The target is a DUF6933 domain-containing protein from Alkalispirochaeta.

Target sequence: MILRLTAKSLKKIRTTEIDHEENQEKEKSLNEWYVNHFTLDRKGFFIITESKSLYSKIVPSAGSSKRKAFEVMIKNAFQEIENDHDFAKDKLSEEDMLICKTNNRSILGSQTDLIRMAKGIYYCHFEDADLSKINETPMSYTGSFPNKDIMEEIRKRKCF

Starting minibinder: SEKEIFQQAGRIVKRAENAKSEDEFIEIYLEFLNYAQEHPGVISAIYDIIMEKLEKKWRELLQ

Here is the predicted structure of the unmutated complex.
């Protein structure tokens, strides 16, 4: 599994070590996730976005000041995704994680839009500030399907 | 500020969701549209979510 961290995210976890991705299985579903960092009311958060569906998980960044602590937080976030979407096998949290740099400005632009939406949900107090609602709203850049539905479809089809 | 703009938009939407009649809802909906035009750069981020909420309330009032 490839985790692509922004410069801000790498700084937050205080790592200078970047993994080599050359041996990564490219045909594996849900294999690439972008990680960005943002703040709400002086609290830090990571947004973790699957690169094809734009399905996103938002978690507090507090306590993730080292690479190992970050990896534990990511594993826990993937376990929550697995439980929420009834993953029976091929669990994300059981895969080896490679920490790499971001390489796609279009995905980062989409993350910026998702972060803006999350801020809106939070400050408007929509859905009791449940930020997971970013995955349930149809988006024009996903063909008007919720990100969660696209992510689940990719998982079922084992996309190449 | 962006925070204050979102908070005010949230207050307007909550008032619309609590409307008791079609006429009351329409008045608040127009208030929201005017507010969104004053702050398009901020409100655009959540416009689709707001419109989904307002459409749901409108359908409830039409029943």
């Amino acid at each position: 599994m490839i985790l692509r961290l922004t410069a801000k995210s790498l700084k937050k976890i205080r790592t200078t070590e970047i993994d080599h991705e050359e041996n990564q299985e490219k045909e594996k579903s849900l294999n690439e996730w972008y990680v960005n960092h943002f703040t709400l009311d002086r609290k830090g958060f990571f947004i973790i976005t699957e690169s094809k569906s734009l399905y996103s998980k938002i978690v507090p960044s507090a306590g993730s000041s080292k690479r190992k602590a970050f990896e534990v937080m990511i594993k826990n976030a993937f376990q929550e995704i697995e439980n929420d979407h009834d993953f029976a096998k091929d669990k994300l949290s059981e895969e080896d994680m490679l920490i790499c740099k971001t390489n796609n400005r279009s995905i980062l632009g989409s993350q910026t839009d998702l972060i803006r939406m999350a801020k809106g949900i939070y400050y408007c107090h929509f859905e009791d500030a449940d930020l997971s609602k970013i995955n349930e709203t149809p988006m024009s850049y996903t063909g008007s399907f919720p990100n969660k539905d696209i992510m689940e479809e990719i998982r079922k089809r084992k996309c190449f | 500020s962006e925070k204050e703009i979102f908070q005010q938009a949230g207050r307007i939407v909550k008032r619309a969701e609590n409307a008791k009649s079609e006429d009351e809802f329409i008045e608040i909906y127009l208030e929201f549209l005017n507010y969104a035009q004053e702050h398009p750069g901020v409100i655009s981020a959540i416009y689709d979510i707001i419109m989904e909420k307002l459409e749901k309330k409108w359908r409830e009032l039409l029943q």

All structures and outcomes here come from computation, and no affinity was measured.

The first round made F6N/Q7V/I46K in the starting design. Binder F6, in helix 1, had rested against target K119, G120, Y123 and C124, with Q7 also on Y123, while I46, in helix 3, lay on target M117 and G120. With these mutations, predicted binding went down sharply. No reliable pose emerged. Putting polar groups at two hydrophobic contacts probably hurt, though the mutations could not be judged separately.

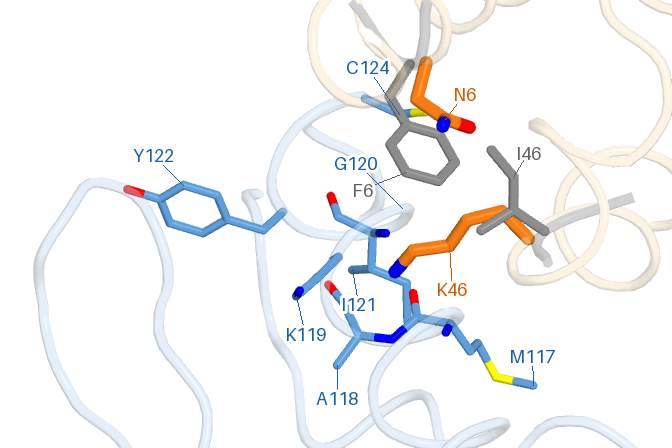
F6N and I46K on the starting pose near target M117, G120 and C124, with old side chains gray, new ones orange and target residues blue. Only one of the repeated predictions is pictured each time, with dashes for its possible hydrogen bonds; only those that persist from model to model count as bonds in the text.

Round two tried A45W/I50F in helix 3, where binder A45 had touched target R116 and I50 had touched target F126. Predicted affinity was greatly reduced. The complex could not be modelled with confidence, perhaps because one or both aromatic rings needed more room than was available.

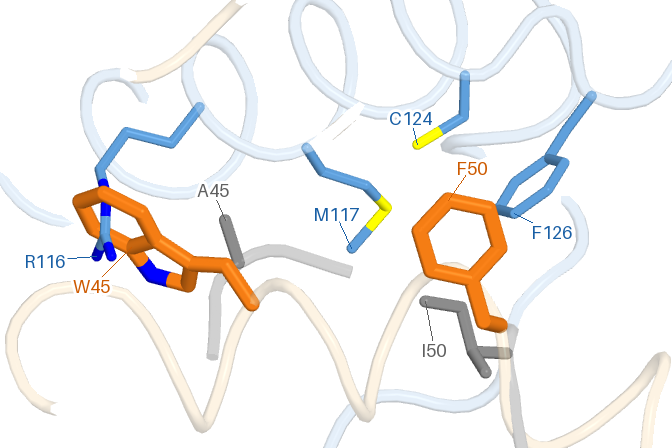
A45W and I50F on the starting pose, near target R116 and F126.

Next came G10E, at a helix 1 glycine that had only grazed target C124 and F126. The predicted consequence was much worse binding. No dependable pose remained. Glycine has no side chain, so its faint contact may have marked a tight approach with no space for a charged glutamate.

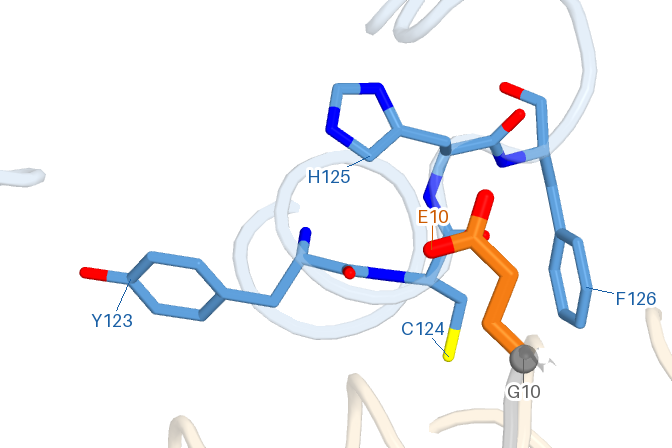
G10E on the starting pose, near target C124 and F126.

Round four made F6I/Q7L, replacing the binder ring that lay along target K119, G120, Y123 and C124 and the glutamine beside Y123. The short version: likely far worse binding. The binder had no convincing placement. Both replacements were hydrophobic, which suggested that shape mattered too, since branched isoleucine cannot offer the flat face of phenylalanine. Q7L may have shared the blame.

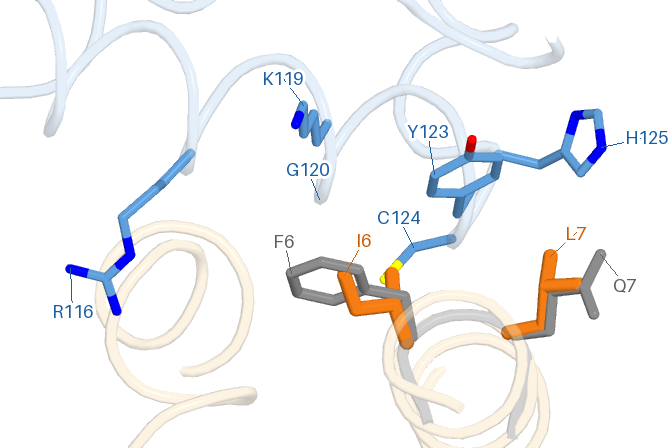
F6I and Q7L on the starting pose, near target G120, Y123 and C124.

In round five the mutations were K3I/I49V. Binder K3 had formed a salt bridge with target D41 and leaned on Y123, while I49 had covered target M117, I121, F126 and T137. The computed effect on binding was about neutral, and the starting design remained the incumbent, the best so far. I3 kept Y123 without the salt bridge, and V49 lost only I121. Binder I46 traded target M117 for I121 and F126, possibly compensating for the shorter valine.

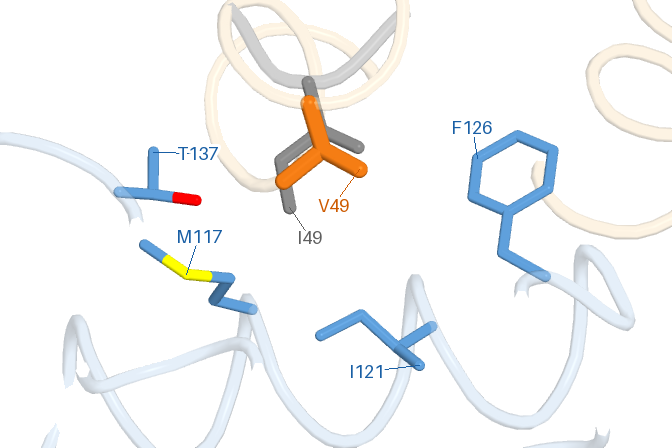
I49V among target M117, I121, F126 and T137.

Round six changed only the binder ring on target K119, G120, Y123 and C124, through F6W. With this mutation, predicted binding went down. W6 kept the other contacts but lost C124. Binder E2 gained a salt bridge to target R116, and binder K53 switched from target E127 to D128. The larger ring probably fitted this surface less well than phenylalanine.

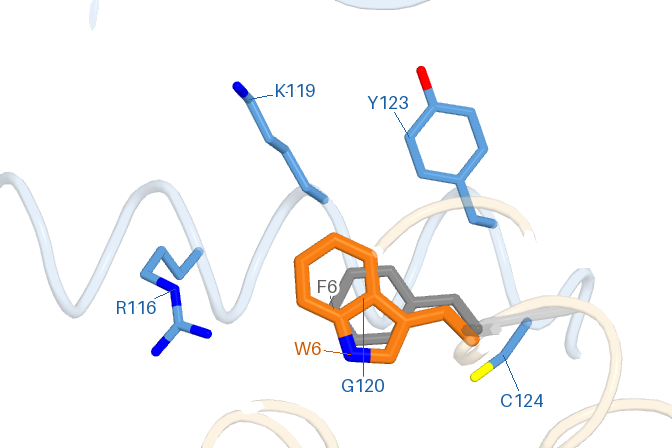
F6W beside target K119, G120, Y123 and C124.

Round seven combined I46V/I49D/I50G. Together these helix 3 isoleucines had covered target M117, G120, I121, F126 and T137. Modelled affinity fell steeply. There was no trustworthy pose. Aspartate brought charge to a largely nonpolar patch, and glycine removed a packing side chain while favoring a looser helix; either might have been enough.

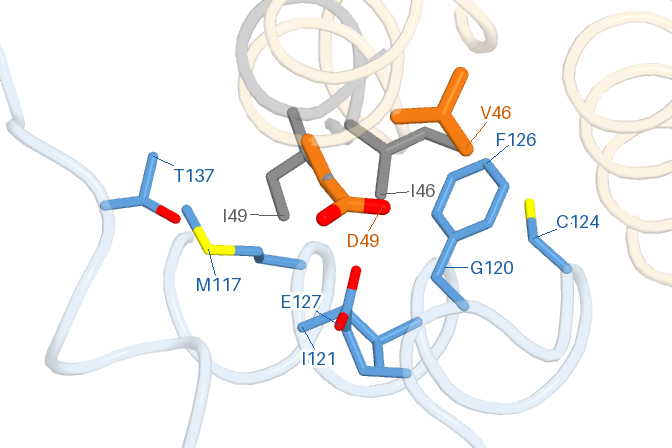
I46V and I49D on the starting pose, near target M117, I121 and F126.

K53R followed, at a helix 3 lysine that had lain against target F126 and paired with E127. The predicted consequence was improved binding, and this variant became the incumbent. R53 kept F126 and paired with target D128 instead. Binder E52 gained a salt bridge to target K133, I49 also reached K133, and I46 moved from target M117 to I121. Arginine's long reach and broad charged end may have suited this loop of aromatic and acidic residues.

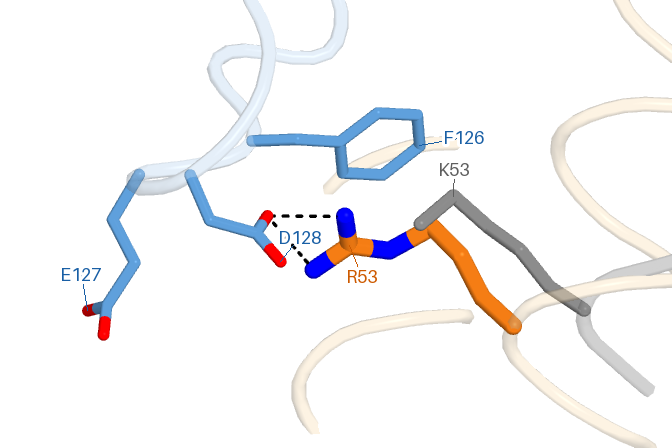
K53R beside target F126, E127 and D128.

Round nine added E2P/K3H/I46E to the new incumbent. Binder E2 had just brushed target R116 and K119, K3 had engaged target D41 and Y123, and I46 had sat on target G120 and I121. In short, binding was likely much worse. No credible pose was found. Burying a glutamate at binder position 46 was a plausible cause, but the helix 1 mutations may have contributed.

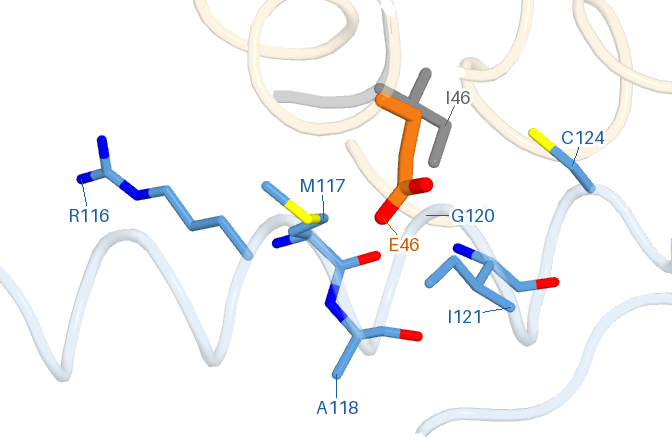
I46E on the incumbent's pose, near target M117, G120 and I121.

Round ten made E52G, at the binder glutamate paired with target K133. The computed effect on binding was unfavorable. G52 made no lasting contact, binder I49 also lost K133, and R53 swung from target D128 to E127. The missing salt bridge probably cost something, and glycine may also have weakened the helix.

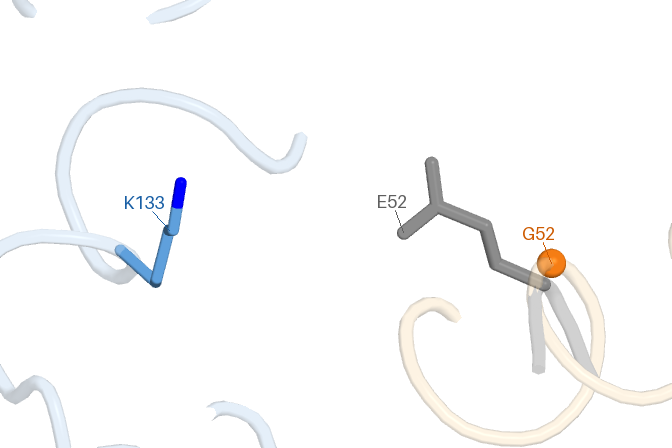
E52G near target K133.

Round eleven tried L30E/G41N, in binder helices 2 and 3. Neither residue had a persistent target contact in the incumbent. With this pair, predicted binding went up, and the variant, still carrying K53R, took over. Neither new side chain held a steady contact, so the contacts did not explain the gain or show which mutation produced it.

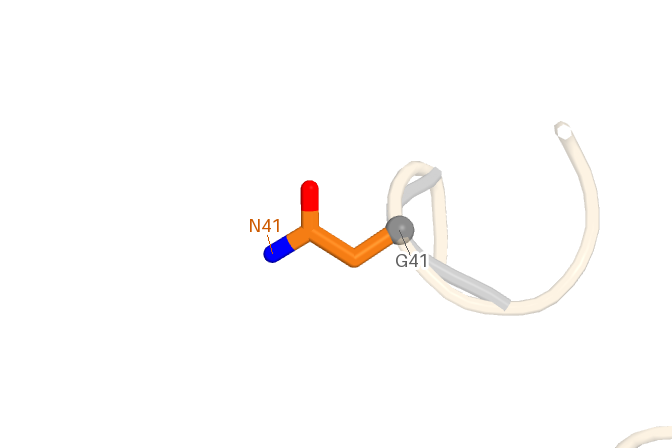
G41N, with no target residue near enough to draw.

Round twelve made V13S/K14I/E52F. In binder helix 1, V13 had rested on target F126 and K14 had skimmed E127, while E52 had paired with target K133. Predicted affinity was reduced. S13 still touched F126, I14 had no steady partner, and F52 lay on target P138. That new packing may not have repaid the lost salt bridge and the more polar residue against F126.

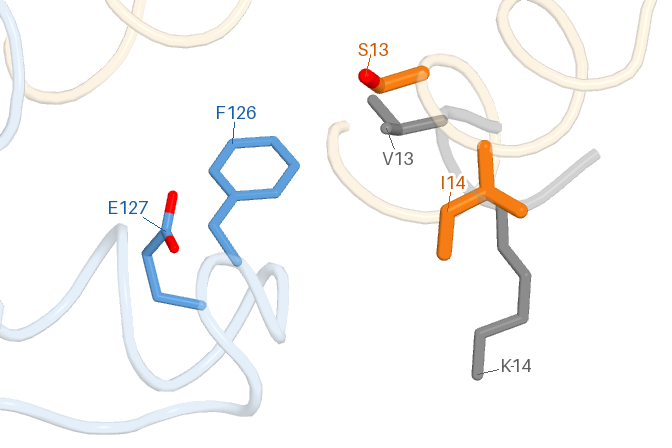
V13S and K14I near target F126 and E127.

Then came R53L, at the binder arginine on target F126 and D128. The modelled consequence was weaker binding. L53 kept F126 but could not form a salt bridge, and the pose shifted. Binder S44 gained a hydrogen bond to target R116, I46 returned from target I121 to M117, and E52 lost target K133. Leucine probably lacked the reach and polar tip that suited this loop.

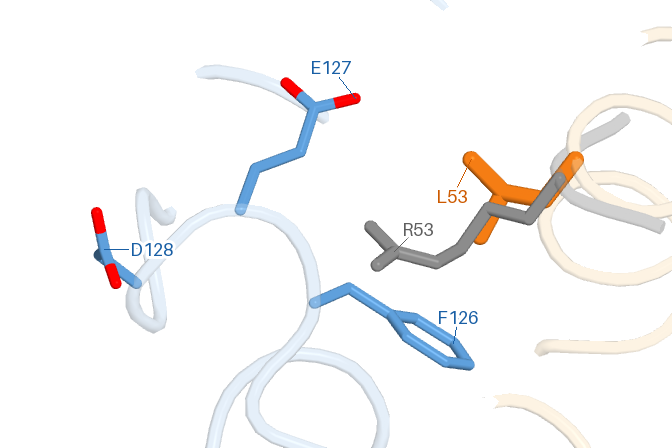
R53L beside target F126, E127 and D128.

Round fourteen tested I46V alone, at the binder isoleucine on target G120 and I121. The short version: likely no change in binding, so the incumbent stayed. V46 kept G120 and gave up I121. A slightly smaller branched, nonpolar side chain apparently sufficed.

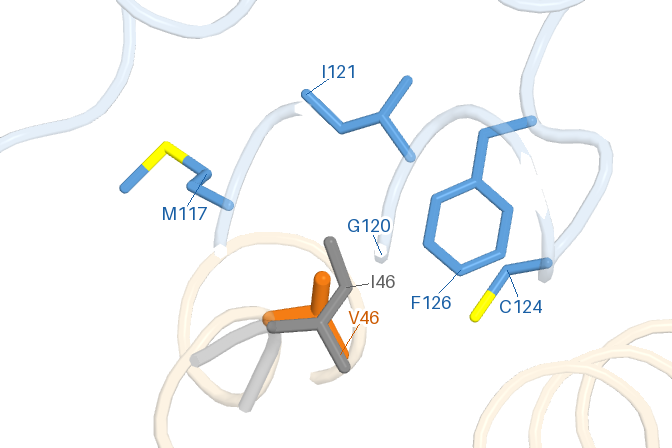
I46V near target M117, G120 and I121.

Round fifteen paired I46D/I49L. Binder I46 had touched target G120 and I121, and I49 had spanned target M117, I121, F126, K133 and T137. The computed effect on binding was strongly unfavorable. No pose could be trusted. Aspartate was the likelier culprit, since a charge is costly to bury and leucine preserved the hydrophobic character of position 49.

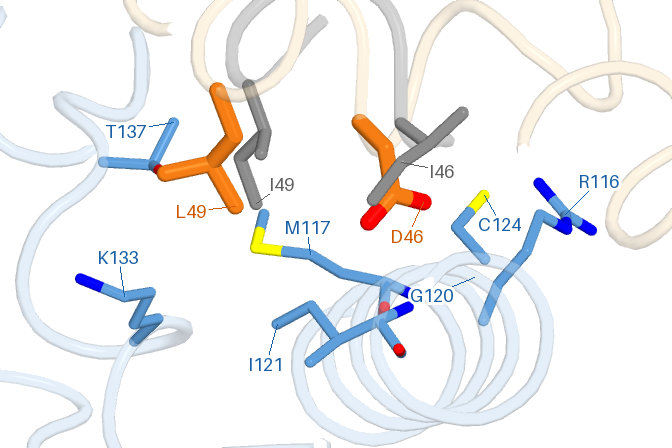
I46D and I49L near target M117, G120, I121 and T137.

In round sixteen, G10Y/I46S replaced the binder glycine lightly touching target C124 and the isoleucine on target G120 and I121. With these mutations, predicted binding dropped a long way. The binder found no well-supported position. Tyrosine may have crowded the space at position 10, as glutamate seemed to, while serine offered little nonpolar surface.

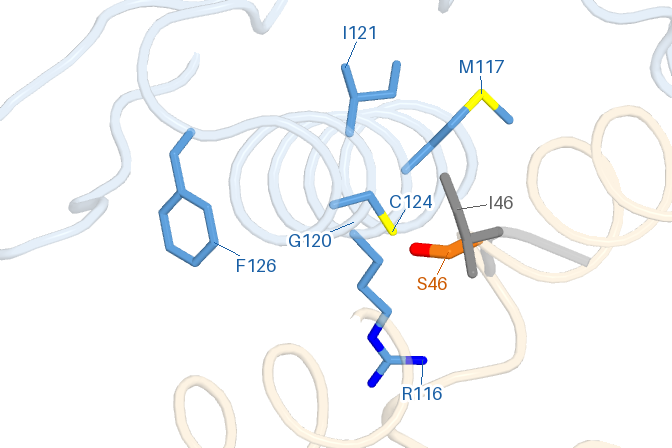
I46S near target M117, G120 and I121.

Round seventeen made I46V/I49L/R53Y. Binder I46 had lain on target G120 and I121, I49 on target M117, I121, F126, K133 and T137, and R53 on target F126 with a salt bridge to D128. Predicted affinity improved, making this the incumbent. In a shifted pose, V46 touched M117 and G120, L49 kept all but K133, and Y53 lay against F126 and E127. Binder F6 lost target K119, V13 lost F126, and E52 lost K133. Tyrosine's ring and polar tip may have suited the loop even without a charge. I46V alone had been neutral, which pointed toward the other mutations or the combination, without isolating either.

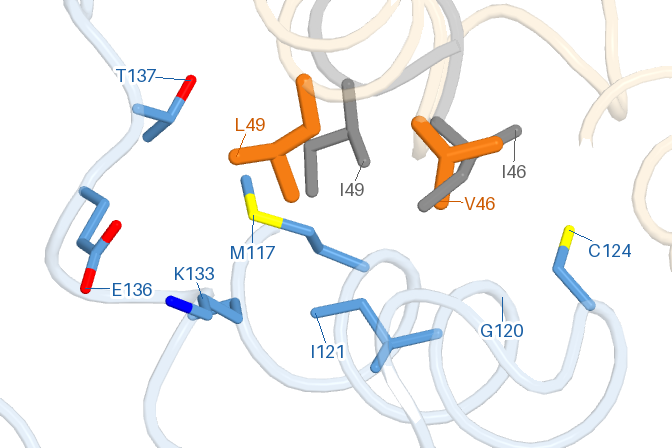
I46V and I49L near target M117, G120, I121 and T137.

That design, carrying L30E/G41N/I46V/I49L/R53Y, was the best overall. Its modelled interface was confident, and its predicted binding was far better than that of the start.

Final minibinder: SEKEIFQQAGRIVKRAENAKSEDEFIEIYEEFLNYAQEHPNVISAVYDLIMEYLEKKWRELLQ

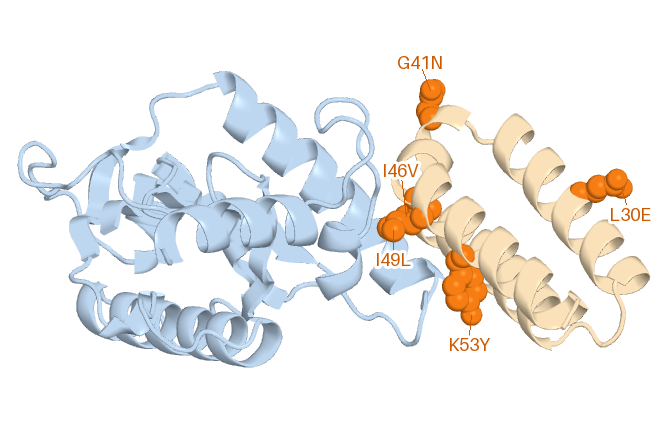
The final complex, with the target pale blue, the binder pale orange and side chains that differ from the start as orange spheres.

The predictions favored a closely fitted, mostly hydrophobic face against the target helix from R116 to C124 and the adjoining F126. On binder helix 1, that meant phenylalanine at position 6, on target G120, Y123 and C124, and glycine at 10. Binder K3 and Q7 flanked target Y123, although the salt bridge from K3 to target D41 appeared dispensable.

On helix 3, the predictions favored isoleucine or valine at 46, over target M117 and G120, and an aliphatic residue at 49, against target M117, I121, F126 and T137. Binder A45 and I50 stayed on target R116 and F126 respectively, and the backbone of N41 hydrogen-bonded to R116 in the final model. Position 53 did best with a long side chain bearing a flat group and a polar end, arginine or tyrosine, beside target F126 and the acidic loop. Binder E52 was worth keeping, though its salt bridge was absent from the final pose.

The predictions argued against tryptophan at binder position 6, glutamate at 10 and leucine at 53. From combined mutations only, they also warned against polar or charged residues at 46 and 49, aromatic bulk at 10, 45 and 50, and losing the ring at 6.